Nanobody variants against thioredoxin

The target is thioredoxin: MTKYIKDINDTSFDKDVLKSKLPVLVDFWAGWCVPCKTVSIILDEISKKYINKIKIVKINVDLNKIVPEKFNIRGIPTLILFKNGKNIAQKVGSLTKNELISFIDNNI

The starting nanobody, numbered sequentially along its chain, is: EVQLVESGGGLVQPGGSLTLSCAASGFSISTFTMAWYRQAPGKKRELVAGIDEGGGTIYMDSVKGRFTISRDNAKNSVYLQMNSLRAEDTAVYYCAAVSLFKVDNSYWGQGTLVTVSS

The two are predicted to dock like this:
């Protein structure tokens, strides 16, 4: 876990995501999920580029059931970009580094 | 009826080895990620190892190099080879079938106890 990416849970989601002043990129993942590991590595690589532009957080769907159900997370990895407490963009499945950068840049 | 049945647990000395087996019935494991979880008394259940449909593997850090997960789709079975066992590996071990596309729809076995003690 890099210093720019925070693990969050069901109880901290409101504070860390919905009430954030910055847009928040949320990574829904599980430990058994191989393509989730690839996304995690890419997020670590790009996180410094987005300091003060977006907040990046991760939520483990094995350990947290409330937030994934609320947002109808059926598959992983799933990335959701939140802005002003609203889901403004979503991507299901793995993606390349360039696809992730485009996903963020096109929506902030 | 969907069923996962674990076997191979038991009492072993530190430094010893065990092989856990998980036999599936009522469905084919070929389209699932198969995983081993464990739960020690008073602790939360934790992922130990996983193996996806294509044979890609994931291990928790404390078992890397000591444990090996494998699958045999023809026998509809998954295995966990546990070497260099330590007291902290003492737990009930559970086999699970999980899916990238239905993360809330998983199948679980009954568990098999592994005890590592002098």
């Amino acid at each position: 876990m890099t210093k720019y990416i925070k693990d969050i849970n069901d109880t901290s989601f409101d504070k860390d995501v919905l009430k954030s002043k910055l847009p928040v990129l949320v990574d829904f993942w599980a430990g058994w999920c191989v393509p989730c590991k690839t996304v995690s590595i890419i997020l670590d690589e790009i996180s410094k580029k987005y300091i003060n532009k977006i907040k990046i957080v991760k939520i483990n769907v094995d350990l947290n059931k409330i937030v994934p159900e609320k947002f109808n997370i059926r598959g992983i990895p799933t990335l959701i970009l939140f802005k002003n407490g609203k889901n403004i963009a979503q991507k299901v499945g793995s993606l390349t580094k360039n696809e992730l950068i485009s996903f963020i840049d096109n929506n902030i | 009826e969907v069923q996962l049945v674990e076997s191979g647990g038991g009492l072993v000395q530190p430094g010893g080895s065990l092989t856990l087996s998980c036999a599936a019935s009522g469905f084919s494991i070929s389209t699932f990620t198969m995983a081993w979880y464990r739960q020690a008394p008073g602790k939360k259940r934790e992922l130990v190892a996983g193996i996806d449909e294509g044979g890609g593997t994931i291990y928790m850090d404390s078992v890397k190099g000591r444990f090996t997960i494998s699958r045999d789709n023809a026998k509809n079975s998954v295995y966990l080879q546990m070497n260099s066992l330590r007291a902290e590996d003492t737990a009930v071990y559970y086999c699970a079938a999980v899916s990238l596309f239905k993360v809330d729809n998983s199948y679980w076995g009954q568990g098999t106890l592994v005890t590592v003690s002098s």

All structures and binding outcomes here are computed predictions, and none comes from a laboratory measurement.

Mutant 1. With L100F, in CDR3, predicted affinity falls sharply from that of the starting design, which remains the template (the best design so far). The binder's L100 rests against target W32, C33, P35 and I76, and forms a backbone hydrogen bond with I76. With phenylalanine there, the nanobody cannot be placed reliably on the target. The larger, rigid ring probably fits poorly into a space that suits leucine.

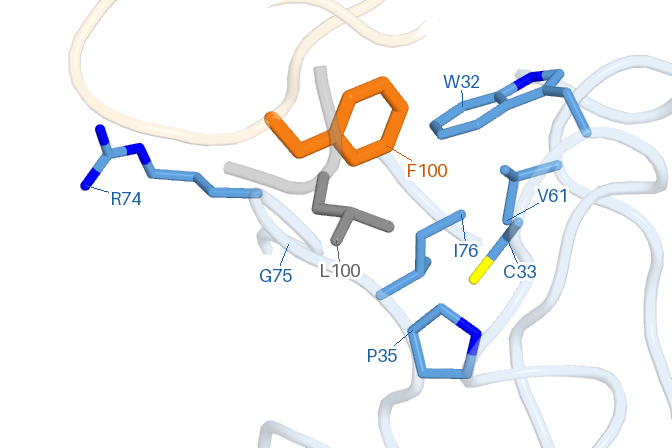
L100F is overlaid on the template's pose near target W32, C33, P35 and I76, with the old side chain in gray, the new one in orange and target residues in blue. Each close-up shows one of several predicted models, with close polar atoms joined by dashes; the text goes by what most predictions agree on, which may be fewer bonds.

Mutant 2. K102D, also in CDR3, is predicted to bind far more tightly and becomes the template. The original lysine only grazes target R74, and both are positively charged. Aspartate lies against that arginine and forms a salt bridge with it, so the gain plausibly comes from turning a repulsion into an attraction. Elsewhere, binder I58 picks up target K37, while binder L100 and V103 lose their packing against target I76 and G75, respectively.

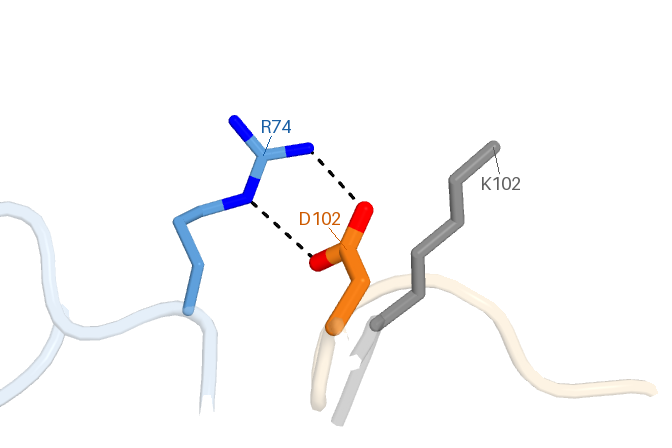
K102D is shown with target R74.

Mutant 3. Predicted binding is weaker with V103Y. This CDR3 valine touches target R74 and I76 and shares a backbone hydrogen bond with R74. Tyrosine keeps all of that and also reaches target W32, V61 and I73. However, target R74 loses its packing with binder D102 and a salt bridge with binder D104, among other shifts. The ring may make its new contacts at the expense of its neighbors.

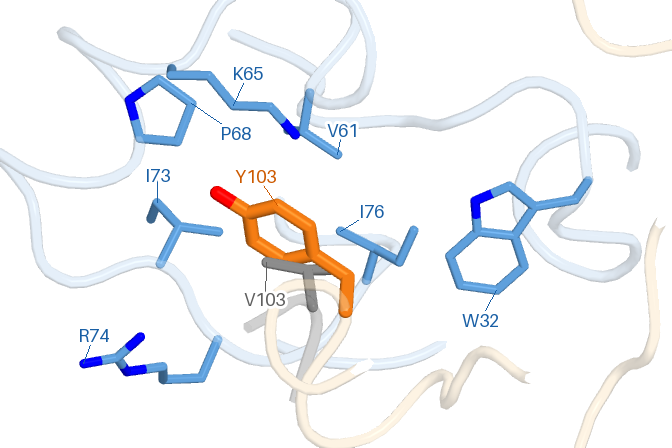
V103Y appears among target W32, V61, I73, R74 and I76.

Mutant 4. V98I, in CDR3, lowers predicted affinity. Valine and isoleucine both lean on target W32, so the extra carbon finds no new partner. Binder L100 regains its packing with target I76, while framework residue Y37 loses its packing with target D62. These small exchanges do not clearly explain the drop.

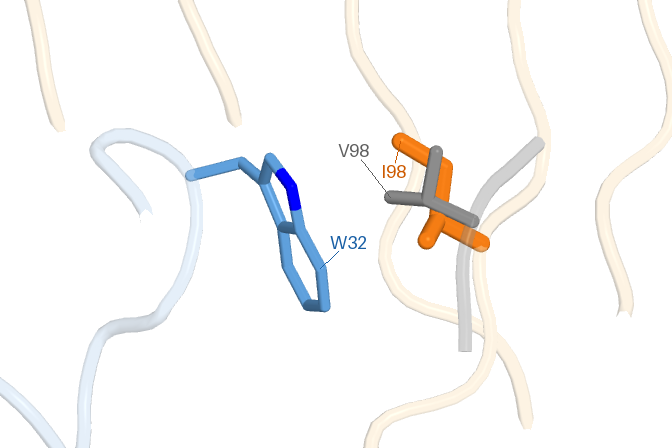
V98I is shown beside target W32.

Mutant 5. L100W is expected to be a much weaker binder. The template's leucine fits against target W32, C33 and P35, with its backbone bonded to I76, whereas tryptophan yields no trustworthy complex. Together with L100F, this suggests that the site has too little room, or the wrong shape, for an aromatic ring.

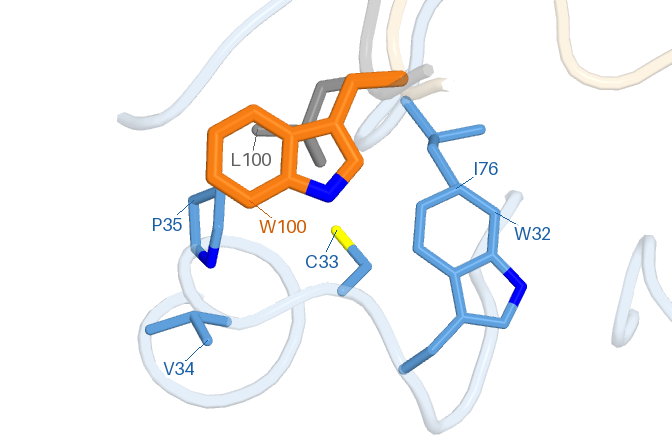
L100W is drawn with target W32, C33, V34, P35 and I76.

Mutant 6. Predicted affinity is far lower with S99R. This CDR3 serine makes only glancing contact with target W32, yet arginine leaves the binding arrangement uncertain. A long, charged side chain may crowd the loop between binder V98 and L100, both of which touch that tryptophan.

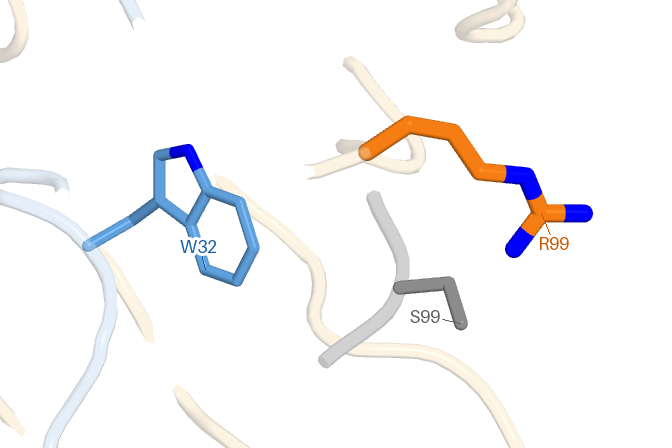
S99R is overlaid on the template's pose beside target W32.

Mutant 7. T33F, in CDR1, makes predicted binding much weaker. The threonine sits against target W32, and the phenylalanine mutant has no dependable placement. Two aromatic rings can stack well when they have room, but several binder residues already surround this tryptophan, so crowding is a likely cause.

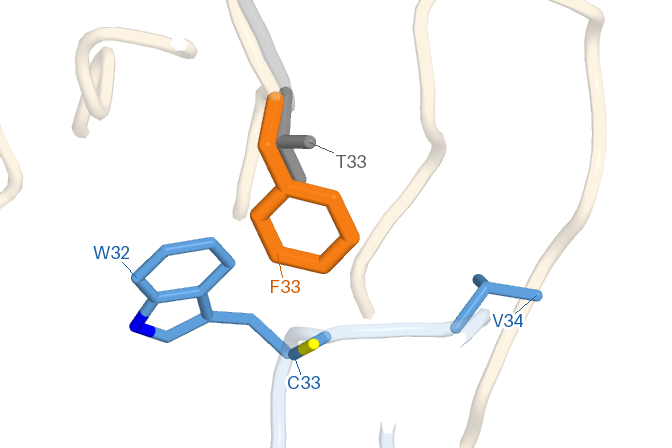
T33F is laid onto the template's pose with target W32, C33 and V34.

Mutant 8. D52Q, in CDR2, is predicted to bind far more weakly. The aspartate contacts target V34, while glutamine gives no well-defined complex. The mutation both lengthens the side chain and removes its charge, and the contacts do not reveal which matters more.

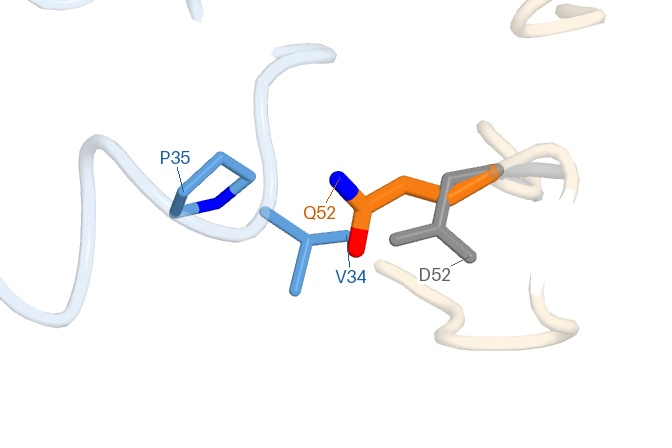
D52Q is overlaid on the template's pose near target V34 and P35.

Mutant 9. With S99N, predicted affinity falls. Like serine, asparagine only brushes target W32. The differences lie elsewhere: binder D102 loses its packing with target R74, as does binder Y37 with target D62. Even a modestly larger polar residue here may shift how the loop sits.

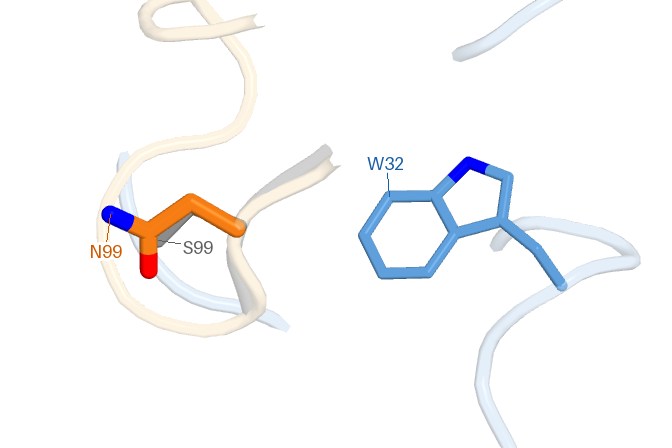
S99N is shown next to target W32.

Mutant 10. Predicted binding is far weaker for G56F, in CDR2. The glycine lies at the edge of contact with target V34, and replacing it leaves no convincing bound arrangement. Glycine needs little space and permits backbone turns that other residues resist, and either property could be important here.

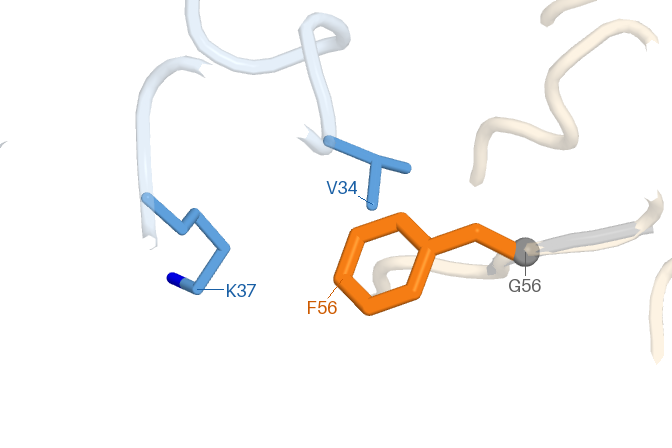
G56F is laid onto the template's pose near target V34 and K37.

Mutant 11. V103N lowers predicted affinity steeply. Valine nestles against target R74 and I76, but with asparagine the nanobody's position becomes unreliable. The two side chains are similar in size, which points to polarity: an amide is costly to pull out of water and place against a hydrophobic residue such as target I76.

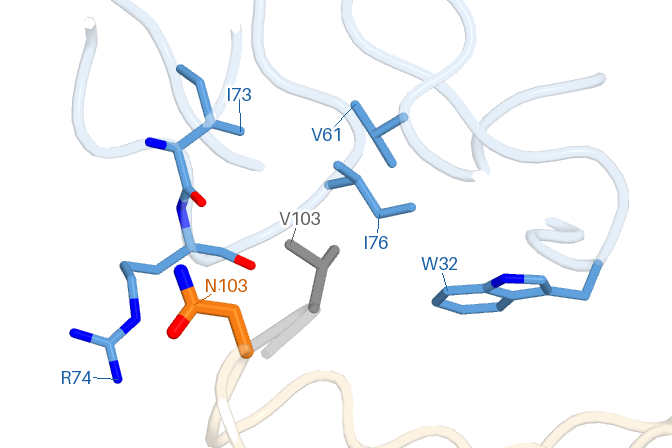
V103N is overlaid on the template's pose among target W32, V61, I73, R74 and I76.

Mutant 12. S99W is expected to be a far weaker binder. Serine's light touch on target W32 gives way to a complex that cannot be modelled with confidence. Tryptophan and arginine differ greatly in chemistry and fare alike here, so their bulk is a likely problem.

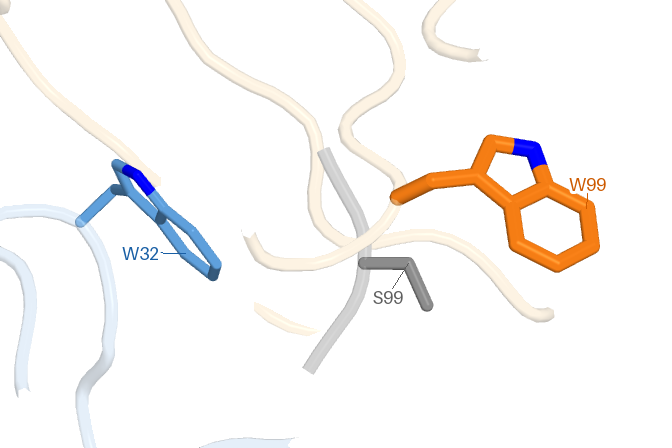
S99W is drawn beside target W32.

Mutant 13. Predicted affinity falls a long way with S99G. Although serine hardly meets target W32, removing its side chain leaves no reliable placement, so bulk cannot be the whole story. All four replacements do worse than serine, which suggests that it helps hold CDR3 in shape and that glycine makes the loop too flexible.

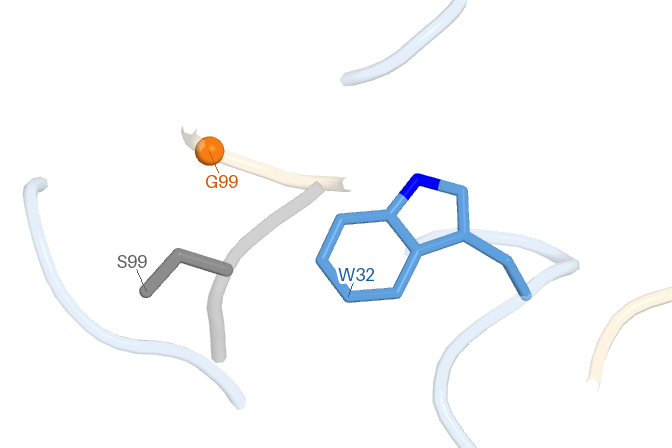
S99G is laid onto the template's pose next to target W32.

Mutant 14. Predicted affinity rises with V103I, which joins K102D in the template. Isoleucine keeps valine's contacts with target R74 and I76, including the backbone hydrogen bond to R74, and extends to target V61 and I73. Binder D52 loses its contact with target V34. One more carbon appears to fill this hydrophobic patch better, without the losses around target R74 that accompany tyrosine.

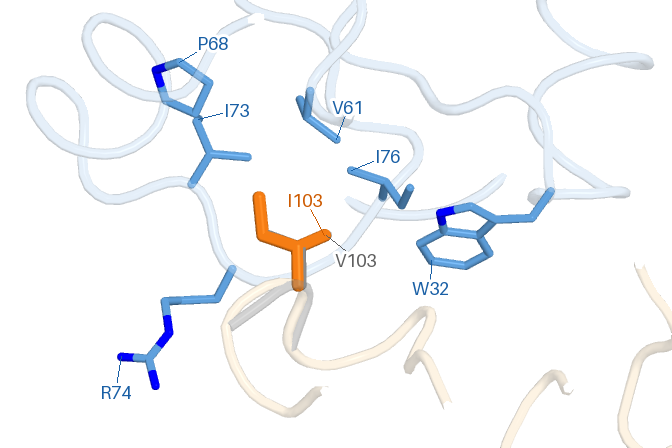
V103I appears among target W32, V61, P68, I73, R74 and I76.

Mutant 15. T33V leaves predicted affinity about the same, and the template keeps its threonine. The two side chains have nearly the same shape, and both rest on target W32. Read alongside T33F, this suggests that compact size matters more here than the hydroxyl group.

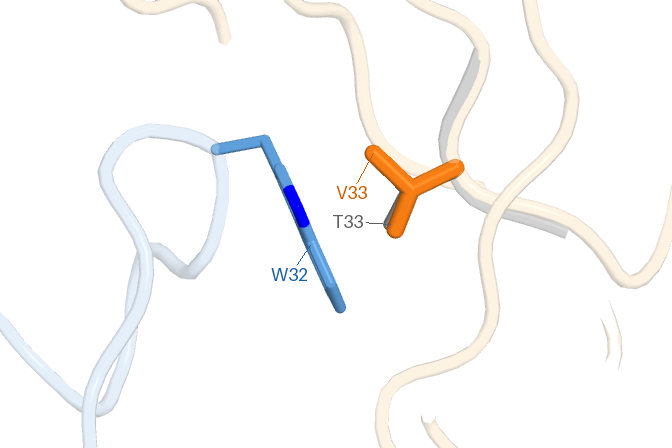
T33V is shown with target W32.

Mutant 16. V98H is expected to be a stronger binder and is carried into the template. Histidine contacts target W32, as valine does. Binder D52 regains target V34, while binder Y37 loses both its hydrogen bond and its packing with target D62. Since isoleucine at position 98 lowers predicted affinity, added size alone is an unlikely explanation. The flat, polar ring may suit the tryptophan better, though the contacts do not settle this.

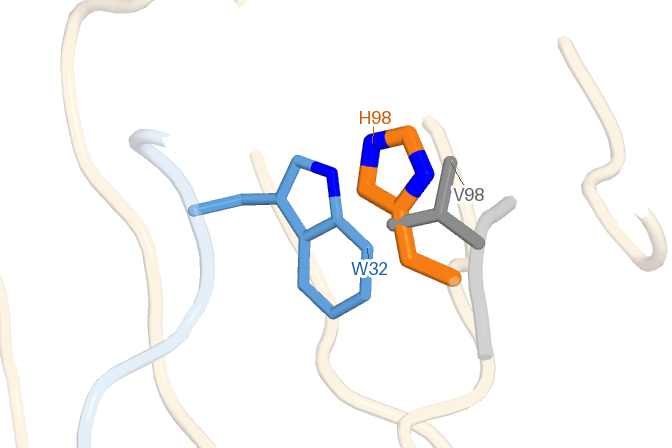
V98H is drawn next to target W32.

Mutant 17. Predicted binding is essentially unchanged by I58L, in CDR2, so isoleucine stays. In the current template it touches target W32 and V34. Leucine keeps both and adds target K37, to no evident benefit. Either branched hydrophobic side chain seems able to cover this surface.

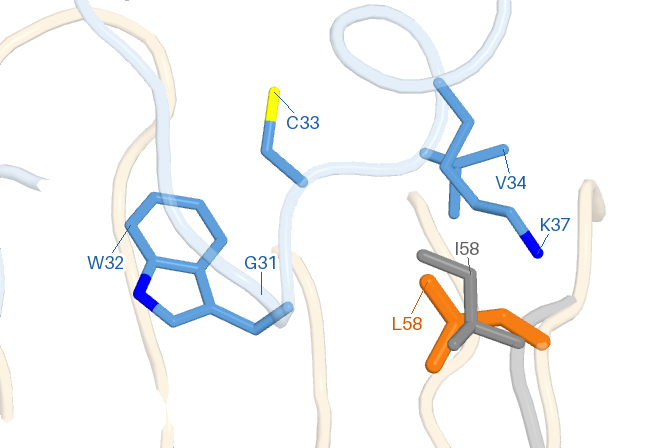
I58L is shown with target G31, W32, C33, V34 and K37.

Mutant 18. With T57Y, in CDR2, predicted affinity holds roughly steady, and the mutation is not kept. Threonine and tyrosine each only skim target V34. The side chain probably points away from the interface, where a ring has little effect.

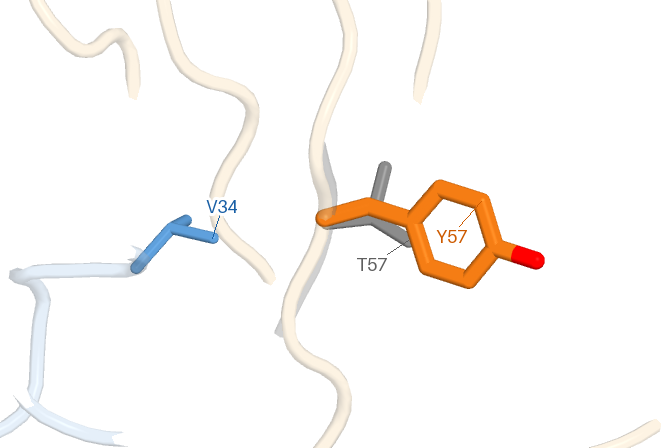
T57Y appears beside target V34.

Mutant 19. I103P is predicted to bind much more weakly. Proline touches target W32 and I76 but gives up isoleucine's packing with V61, I73 and R74. The backbone hydrogen bond to target R74 disappears, and binder D102 loses both its own backbone hydrogen bond and its salt bridge with that arginine. A new salt bridge between binder D104 and target K65 does not compensate. Proline has no backbone NH and restricts the chain's shape, which probably breaks the pairing of the two loops.

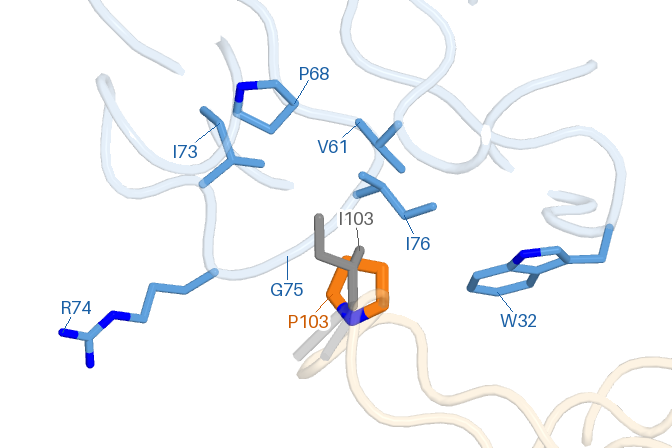
I103P is drawn among target W32, V61, I73, R74, G75 and I76.

The best design overall is K102D+V103I+V98H, which has a confidently modelled interface and far higher predicted affinity than the start. Its sequence is: EVQLVESGGGLVQPGGSLTLSCAASGFSISTFTMAWYRQAPGKKRELVAGIDEGGGTIYMDSVKGRFTISRDNAKNSVYLQMNSLRAEDTAVYYCAAHSLFDIDNSYWGQGTLVTVSS

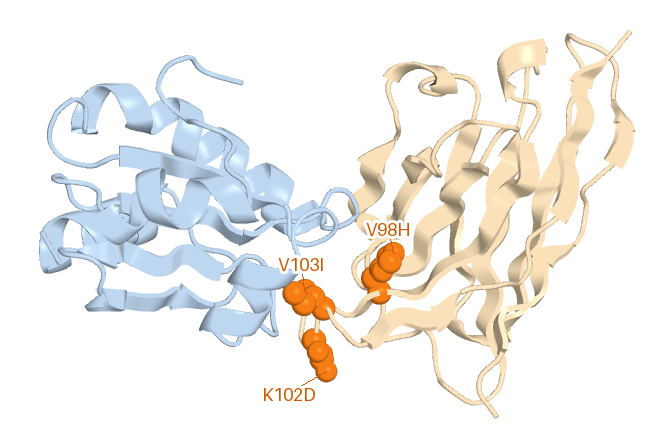
The whole final complex is shown with the target in pale blue, the binder in pale orange and the side chains of K102D+V103I+V98H as orange spheres.

The predictions favor a binder that holds two parts of thioredoxin. One is the target's G31 to P35 stretch, where W32 is surrounded by binder T33, L47, I58, H98 and L100, and V34 meets binder D52 and I58. Here they favor a compact residue at binder position 33, isoleucine or leucine at 58, histidine over valine or isoleucine at 98, and leucine over an aromatic ring at 100.

The other is the target's I73 to I76 loop, which forms backbone hydrogen bonds with binder positions 100, 102 and 103. The predictions favor aspartate at 102, opposite the positive charge of target R74. At 103 they favor a medium-sized aliphatic residue, with isoleucine reaching target V61, I73 and I76.

On the binder, the predictions argue against aromatic bulk at 33, 56 and 100, a positive charge at 102, and tyrosine, asparagine or proline at 103. They also favor keeping D52, G56 and S99. The last two scarcely touch the target, but may preserve the loop shapes on which the other contacts depend.